The surface we are looking at belongs to a response regulatory domain-containing protein from Pseudomonadota. It is a stretch of helix, aromatic at one end and charged at the other, with loops alongside. A 65-residue minibinder covers it with two helices.

Here is the target: MTSATDPLASCRVLVVEDDYFLATDMRREFEASGPEVLGPVPRVEEALALIAATPRIDGAVLDVNLQEEMVYPVADALQARGVPFVFATGYEKTVIPDRYAGVKHCEKPLEAAQVAKALFA

And here is the starting binder: NIIKLMIIDAMEDTLRPIRQFLLREVLYYEKQKHKGDKDAAQIIRDLKAQLMTVLMMEDFLREQR

Predicted starting complex, target first:
Amino acid sequence: MTSATDPLASCRVLVVEDDYFLATDMRREFEASGPEVLGPVPRVEEALALIAATPRIDGAVLDVNLQEEMVYPVADALQARGVPFVFATGYEKTVIPDRYAGVKHCEKPLEAAQVAKALFA
Amino acid sequence: NIIKLMIIDAMEDTLRPIRQFLLREVLYYEKQKHKGDKDAAQIIRDLKAQLMTVLMMEDFLREQR
Repeated sequence: MTSATDPLASCRVLVVEDDYFLATDMRREFEASGPEVLGPVPRVEEALALIAATPRIDGAVLDVNLQEEMVYPVADALQARGVPFVFATGYEKTVIPDRYAGVKHCEKPLEAAQVAKALFA
Repeated sequence: NIIKLMIIDAMEDTLRPIRQFLLREVLYYEKQKHKGDKDAAQIIRDLKAQLMTVLMMEDFLREQR
């Protein structure tokens, strides 16, 4: 029997993304790498409900470019639980509040290895 | 059988970079549309149609496993 040290192995990763194609791409990227995707969910309300309902969340990917709302309440909830997360950004950088200065960013479309490195390295 | 799985893997390996490329193009033209490029909307529609085709092909391959 051999132990593996895959950062995403057996991980449960929350994905908050409101664009169908981007959300589908993120799910497929993570499924190919082995982690379980929680969601994807498109809205802050749904993300907060899922966080409240889920005892173990190992990491999260938060799209800063949600259409009509700021993702930051989700980031605050994850910080309160000690869950590591990254911001997913598009081609143009979004100004991020200073309270998240240490949070890493991943440019969309995402790769599982990039996310694992940002979340756990 | 193992040959079928090898073929499916090869096809998925080809489709993944195409999906990623098309997504990058969509993101680029969404930005141009926001900046006022009046041709971007049609380009985005065409790219999304191609993306849907790729996603359908990937779903079909997953079903064949």

Every structure and binding effect we discuss is inferred by computation, not observed in an experiment.

At the start, the binder's first helix sets Arg16, Arg19 and Gln20 against the target's acidic Asp25 and Glu29, while its Leu23 and Leu27 cover target Leu22 and the neighbouring loop. The second helix lies over target Tyr20 and Phe21, and its Glu58 and Asp59 pair with target Arg28.

## Mutant 1: positions 23 and 25

We begin by swapping binder Leu23 to Asn and Glu25 to Val, and the mutant is predicted to bind worse than the start. Leu23 nestles among target Phe21, Leu22, Asp25 and Pro109, whereas the polar Asn keeps only Leu22. Binder position 25 makes no lasting contact either way, so lost hydrophobic packing is the likelier cause. We keep the starting design.

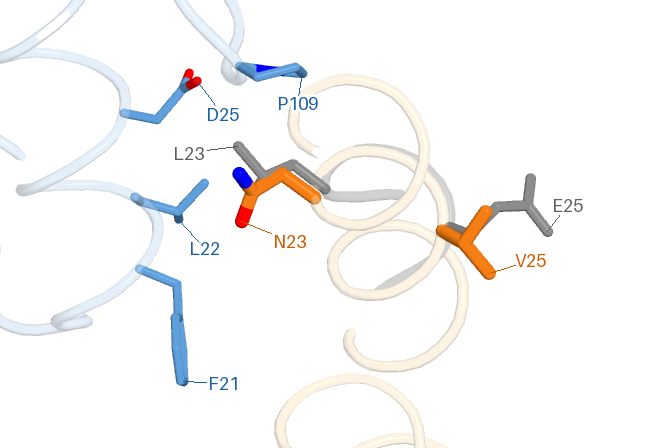
Leu23 to Asn and Glu25 to Val, with old side chains gray, new ones orange, and target Phe21, Leu22, Asp25 and Pro109 blue. Only one of the repeated predictions is pictured each time, with dashes for its possible hydrogen bonds; a bond that most other predictions lack is treated as absent in the text.

## Mutant 2: positions 27 and 59

Swapping Leu27 to Met and Asp59 to Ala is predicted to be neutral. Met still rests on target Lys108 but leaves Leu22, and Ala gives up the salt bridge to target Arg28. Those contacts may be dispensable here, but neither swap is kept.

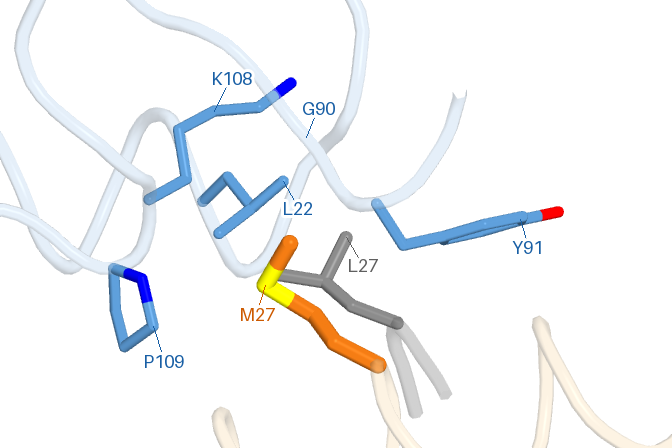
Leu27 to Met beside target Leu22, Lys108 and Pro109.

## Mutant 3: positions 19 and 24

With Arg19 to His and Arg24 to Ala, the binder underperforms badly in silico. Arg19 forms salt bridges with target Asp25 and Glu29, and Arg24 leans on target Pro109. The mutant cannot be placed reliably, so we have no new contacts to read. Removing positive charge opposite an acidic patch is a plausible cause, and we stay with the start.

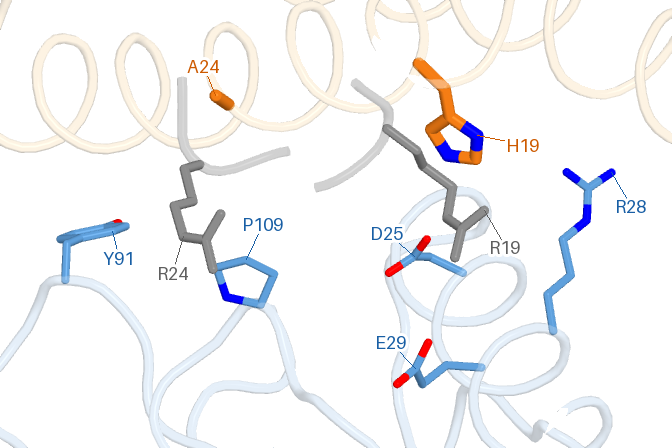
Arg19 to His and Arg24 to Ala, with target Asp25, Arg28, Glu29 and Pro109.

## Mutant 4: positions 48 and 55

On the second helix, Lys48 to Gln with Leu55 to Phe is predicted to be beneficial. The contacts hardly tell us why. Gln touches target Phe21 as Lys does, and Phe inherits leucine's packing on target Tyr20, Phe21, Thr24 and Arg28. A larger aromatic ring may fill that site better, though we cannot separate the two swaps. This becomes the best design so far.

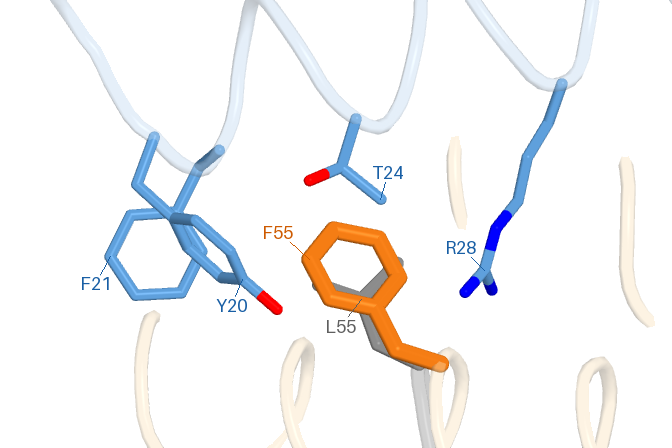
Leu55 to Phe among target Tyr20, Phe21, Thr24 and Arg28.

## Mutant 5: positions 30 and 52

On that design we try Glu30 to Leu and Met52 to Trp, a pair predicted to be severely damaging. Beforehand, Glu30 lies against target Tyr91, and Met52 against target Tyr20 and Phe21. Afterwards, no trustworthy arrangement emerges. Rigid, bulky Trp may not fit where flexible Met does, but either swap could be responsible, and both are dropped.

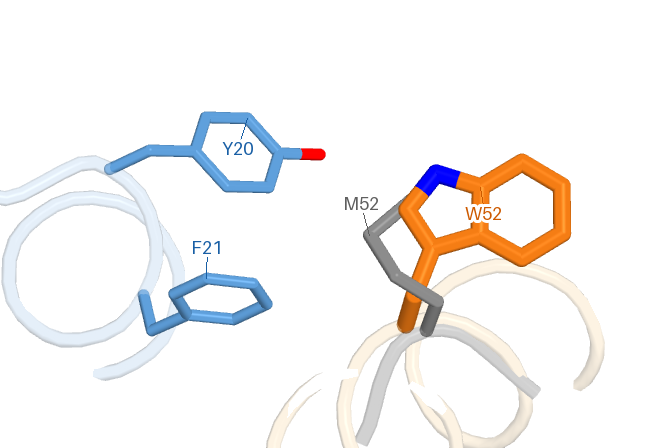
Met52 to Trp, laid onto the earlier design's pose, with target Tyr20 and Phe21.

## Mutant 6: position 24

Arg24 to Leu, on its own, is predicted to be deleterious. Leu still touches target Pro109, but nearby, binder Gln20 loses its hydrogen bond to target Asp25. Packing is apparently only part of arginine's contribution, and its charge may suit a neighbourhood that includes target Glu111. Arg stays.

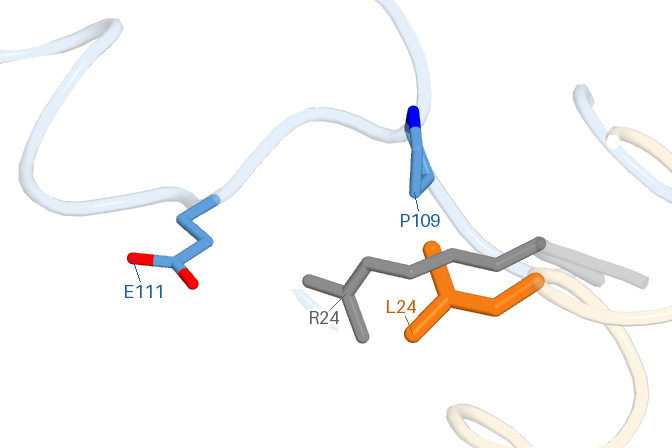
Arg24 to Leu near target Pro109 and Glu111.

## Mutant 7: position 34

Next comes His34 to Asp, which is predicted to be tolerated, without any gain. Asp keeps the packing on target Tyr91 and adds a hydrogen bond to it, but brings a negative charge close to target Glu92. Binder Glu30 also comes away from that tyrosine. The effects may cancel, and we keep His.

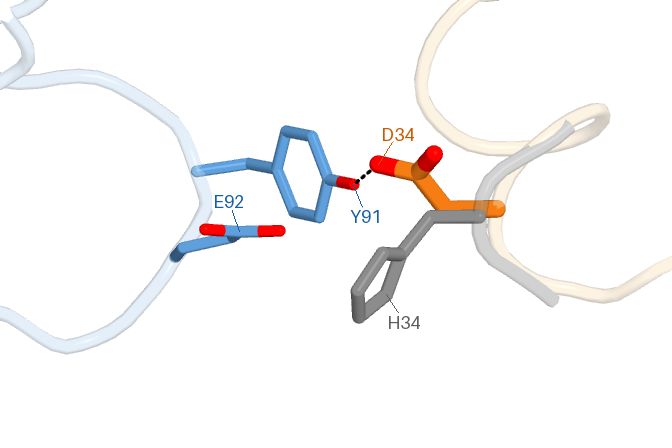
His34 to Asp beside target Tyr91 and Glu92.

## Mutant 8: position 55

Swap Phe55 to Gln, and the design is predicted to bind worse. The ring spans target Tyr20, Phe21, Thr24 and Arg28, while Gln reaches only Thr24. Binder Met52 loses target Tyr20 too. This single swap suggests that the site favors a broad nonpolar side chain, and Phe remains.

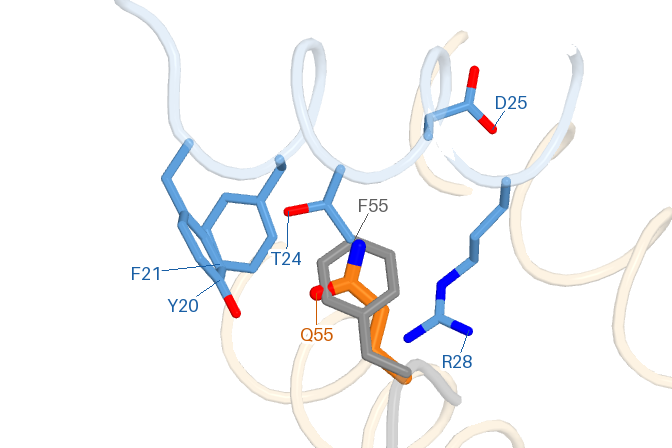
Phe55 to Gln, with target Tyr20, Phe21, Thr24 and Arg28.

## Mutant 9: position 20

The mutant carrying Gln20 to Lys outperforms the best design so far in silico. Gln offers a hydrogen bond to target Asp25. Lys forms salt bridges with target Asp25 and Glu29, lies against Pro109, and donates a hydrogen bond to the backbone of Leu110. A longer, positive side chain seems to link the target's acidic helix to its loop, outweighing the lost contact between binder Leu27 and target Leu22. We carry Lys20 forward.

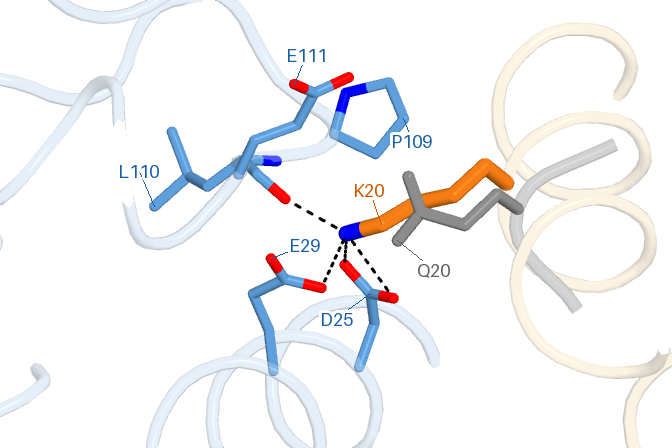
Gln20 to Lys among target Asp25, Glu29, Pro109 and Leu110.

## Mutant 10: position 51

For Leu51 to Met, the predicted effect is neutral. Either side chain sits on target Phe21, as we might expect of similarly sized hydrophobic residues. Some packing disappears elsewhere, including binder Leu23 on that same ring, at no apparent cost. The best design so far keeps Leu.

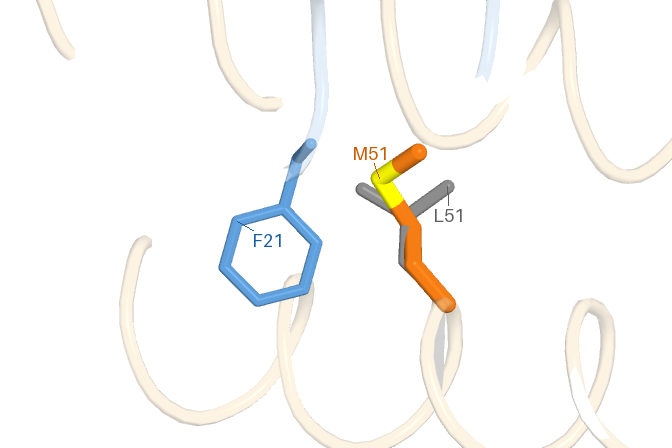
Leu51 to Met against target Phe21.

## Mutant 11: positions 17, 20, 25 and 51

Now we combine Pro17 to Asp, Lys20 to Arg, Glu25 to Gln and Leu51 to Met, and the set is predicted to be advantageous. Arg preserves lysine's salt bridges and backbone hydrogen bond, and its broad charged tip also reaches target Glu111. Binder Leu27 gains packing on target Leu22 and Pro109, while Met51, neutral alone, rests on target Phe21.

Binder positions 17 and 25 have no persistent partner on the target, although removing a proline could steady the helix. Arg20 is a tempting explanation, but nothing isolates it. All four swaps enter the best design so far.

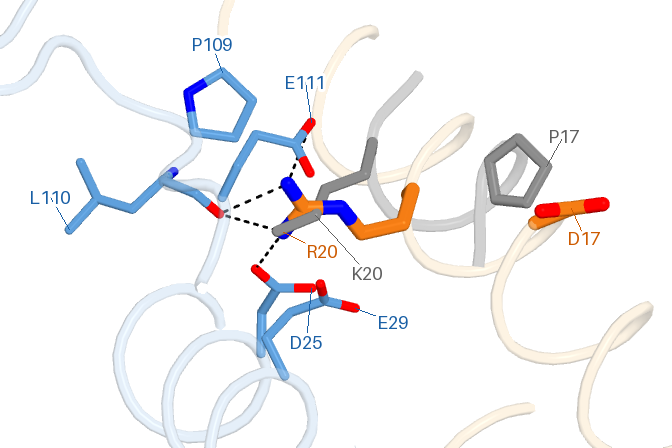
Lys20 to Arg and Pro17 to Asp, with target Asp25, Glu29, Leu110 and Glu111.

## Mutant 12: position 27

Leu27 to Pro is predicted to be strongly deleterious. Leu fits against target Leu22, Lys108 and Pro109, whereas proline merely grazes the last two. Proline also lacks the backbone amide hydrogen that a helix relies on, so it probably disturbs the fold as well as the packing. We discard it.

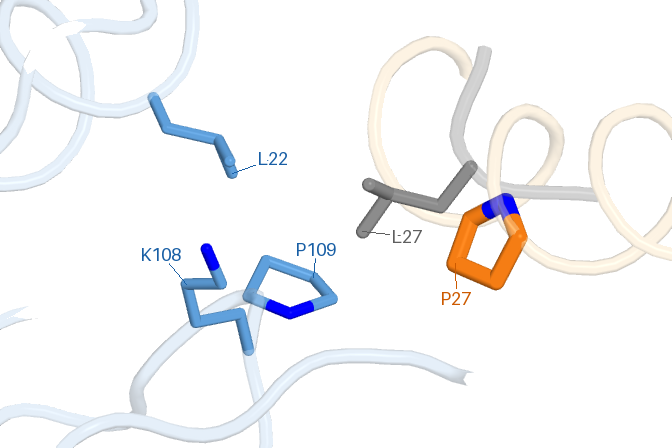
Leu27 to Pro near target Leu22, Lys108 and Pro109.

## Mutant 13: positions 24, 48, 51 and 55

This mutant has Arg24 to Lys, Gln48 to Ile, Met51 to Val and Phe55 to Trp, and it is predicted to bind far worse. The binder shifts. Its positions 48, 51 and 55 all leave target Phe21, and Trp settles on a patch that includes target Glu17, Tyr20 and Pro40. Binder Lys24 loses arginine's hold on target Pro109 and Glu111, and binder Arg20 parts from target Asp25. Trp may be too large for the original site, but any of the swaps could contribute. None is kept.

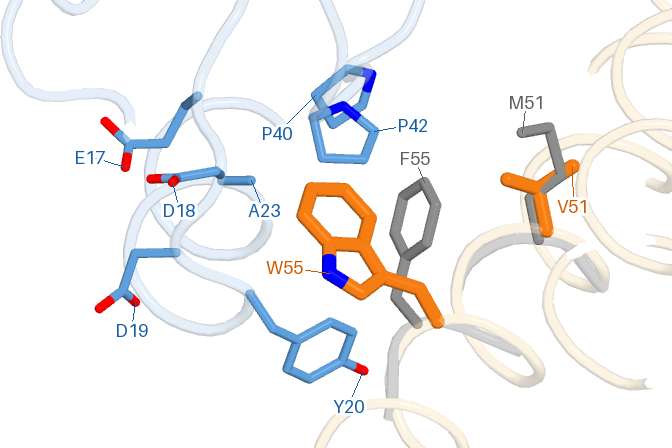
Phe55 to Trp and Met51 to Val, the old binder laid onto the new pose, with target Glu17, Asp18, Tyr20 and Pro40.

## Mutant 14: positions 20, 34, 54 and 55

Together, Arg20 to His, His34 to Leu, Val54 to Lys and Phe55 to Tyr are predicted to be highly damaging. His20, shorter and mostly uncharged, hydrogen-bonds to target Asp25 but makes none of arginine's salt bridges. Leu34 loses the hydrogen bond to target Glu92, and Lys54 finds no partner where Val just brushes target Arg28. Tyr55 gains a hydrogen bond to the backbone of target Phe21 but leaves target Tyr20. The lost salt bridges are a reasonable suspect among several, and we set the mutant aside.

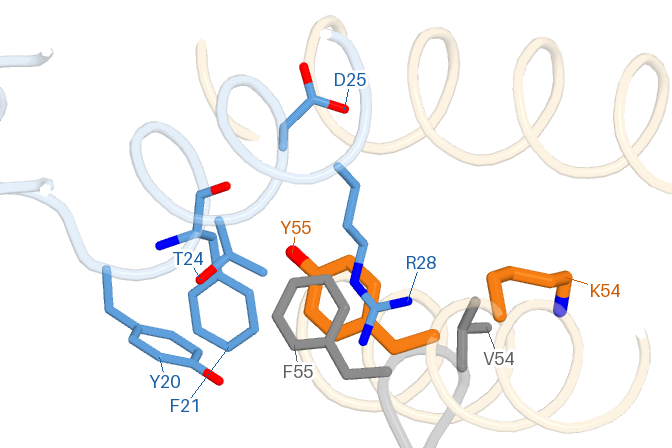
Phe55 to Tyr and Val54 to Lys, with target Tyr20, Phe21, Thr24 and Arg28.

## Mutant 15: positions 48 and 55

With Gln48 to Arg and Phe55 to Leu, the design underperforms in silico. Arg stays on target Phe21 and adds a salt bridge to target Asp19, but Leu loses target Tyr20 and the backbone hydrogen bond to Arg28. The new charge pair may not make up for thinner packing, and we adopt neither swap.

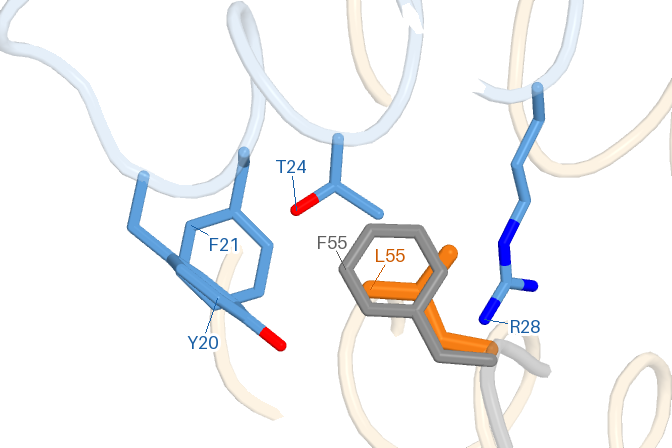
Phe55 to Leu among target Tyr20, Phe21, Thr24 and Arg28.

## Mutant 16: positions 34 and 39

Pairing His34 to Asp with Asp39 to Glu gives a mutant predicted to bind much worse. The binder sits differently, and its position 34 loses the hydrogen bond to target Glu92. Its position 39 has no stable contact before or after. Repulsion from Glu92 is possible, but Asp34 is tolerated in the earlier background of mutant 7, so the contacts do not explain so large a drop. Both swaps are dropped.

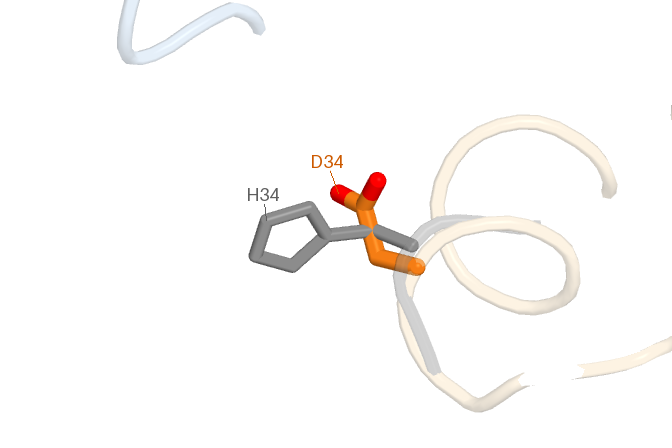
His34 to Asp, the old binder laid onto the new pose, with no target residue near enough to draw.

## Mutant 17: positions 55 and 62

Phe55 to Leu, this time with Arg62 to Gln, is predicted to be deleterious. Gln removes a positive charge from beside target Arg28, although binder Arg19 now comes close to that same residue. Leu again misses target Tyr20. It does reach that ring in the starting design, so Phe may simply cover the site more dependably. We keep neither swap.

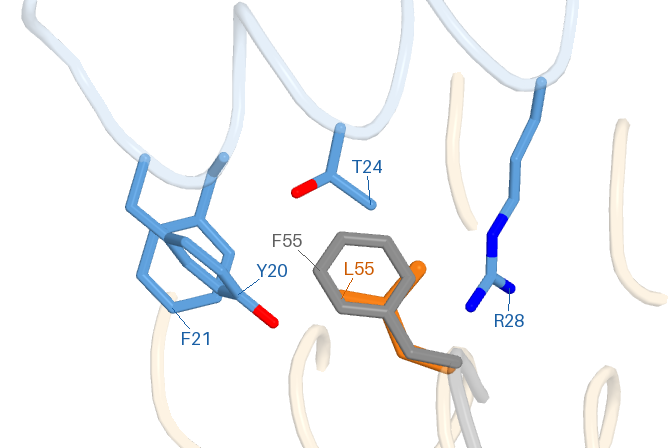
Phe55 to Leu, with target Tyr20, Phe21, Thr24 and Arg28.

## What this target wants

The best design overall is mutant 11, which is predicted to bind far better than the start, with a confidently modelled interface. Relative to the start, it carries Pro17 to Asp, Gln20 to Arg, Glu25 to Gln, Lys48 to Gln, Leu51 to Met and Leu55 to Phe.

Here is its sequence: NIIKLMIIDAMEDTLRDIRRFLLRQVLYYEKQKHKGDKDAAQIIRDLQAQMMTVFMMEDFLREQR

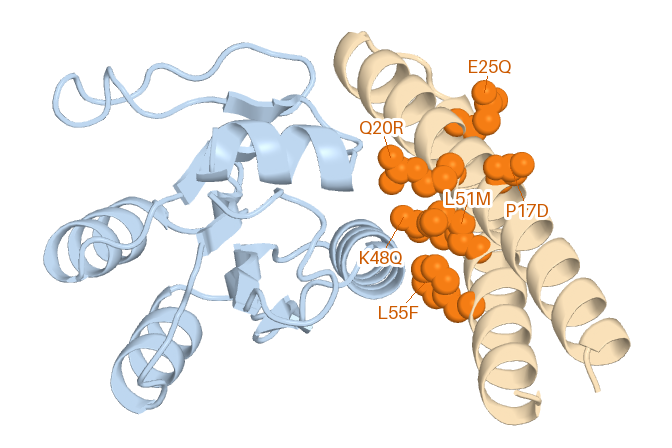
The final complex, with the target pale blue, the binder pale orange, and side chains that differ from the start as orange spheres.

So what do the predictions favor? Opposite target Asp25, Glu29 and Glu111, they favor long, positive side chains at binder positions 16, 19, 20 and 24. The clearest evidence is at 20, where Lys improves on Gln, and at 24, where Leu falls short of Arg. Beside these, leucines at binder positions 23 and 27 suit target Leu22 and Pro109, with Met apparently tolerated at 27.

Over target Tyr20 and Phe21, they favor hydrophobic residues of fitting size: Phe at binder position 55, Met at 52, and Leu or Met at 51. Acidic binder residues at 58 and 59 complement target Arg28, though Asp59 appears dispensable.

The predictions argue against proline at binder position 27, polar amides at 23 or 55, and stripping positive charge from the first helix. Trp at 52 or 55 and Tyr at 55 also look risky, although we see them only alongside other swaps.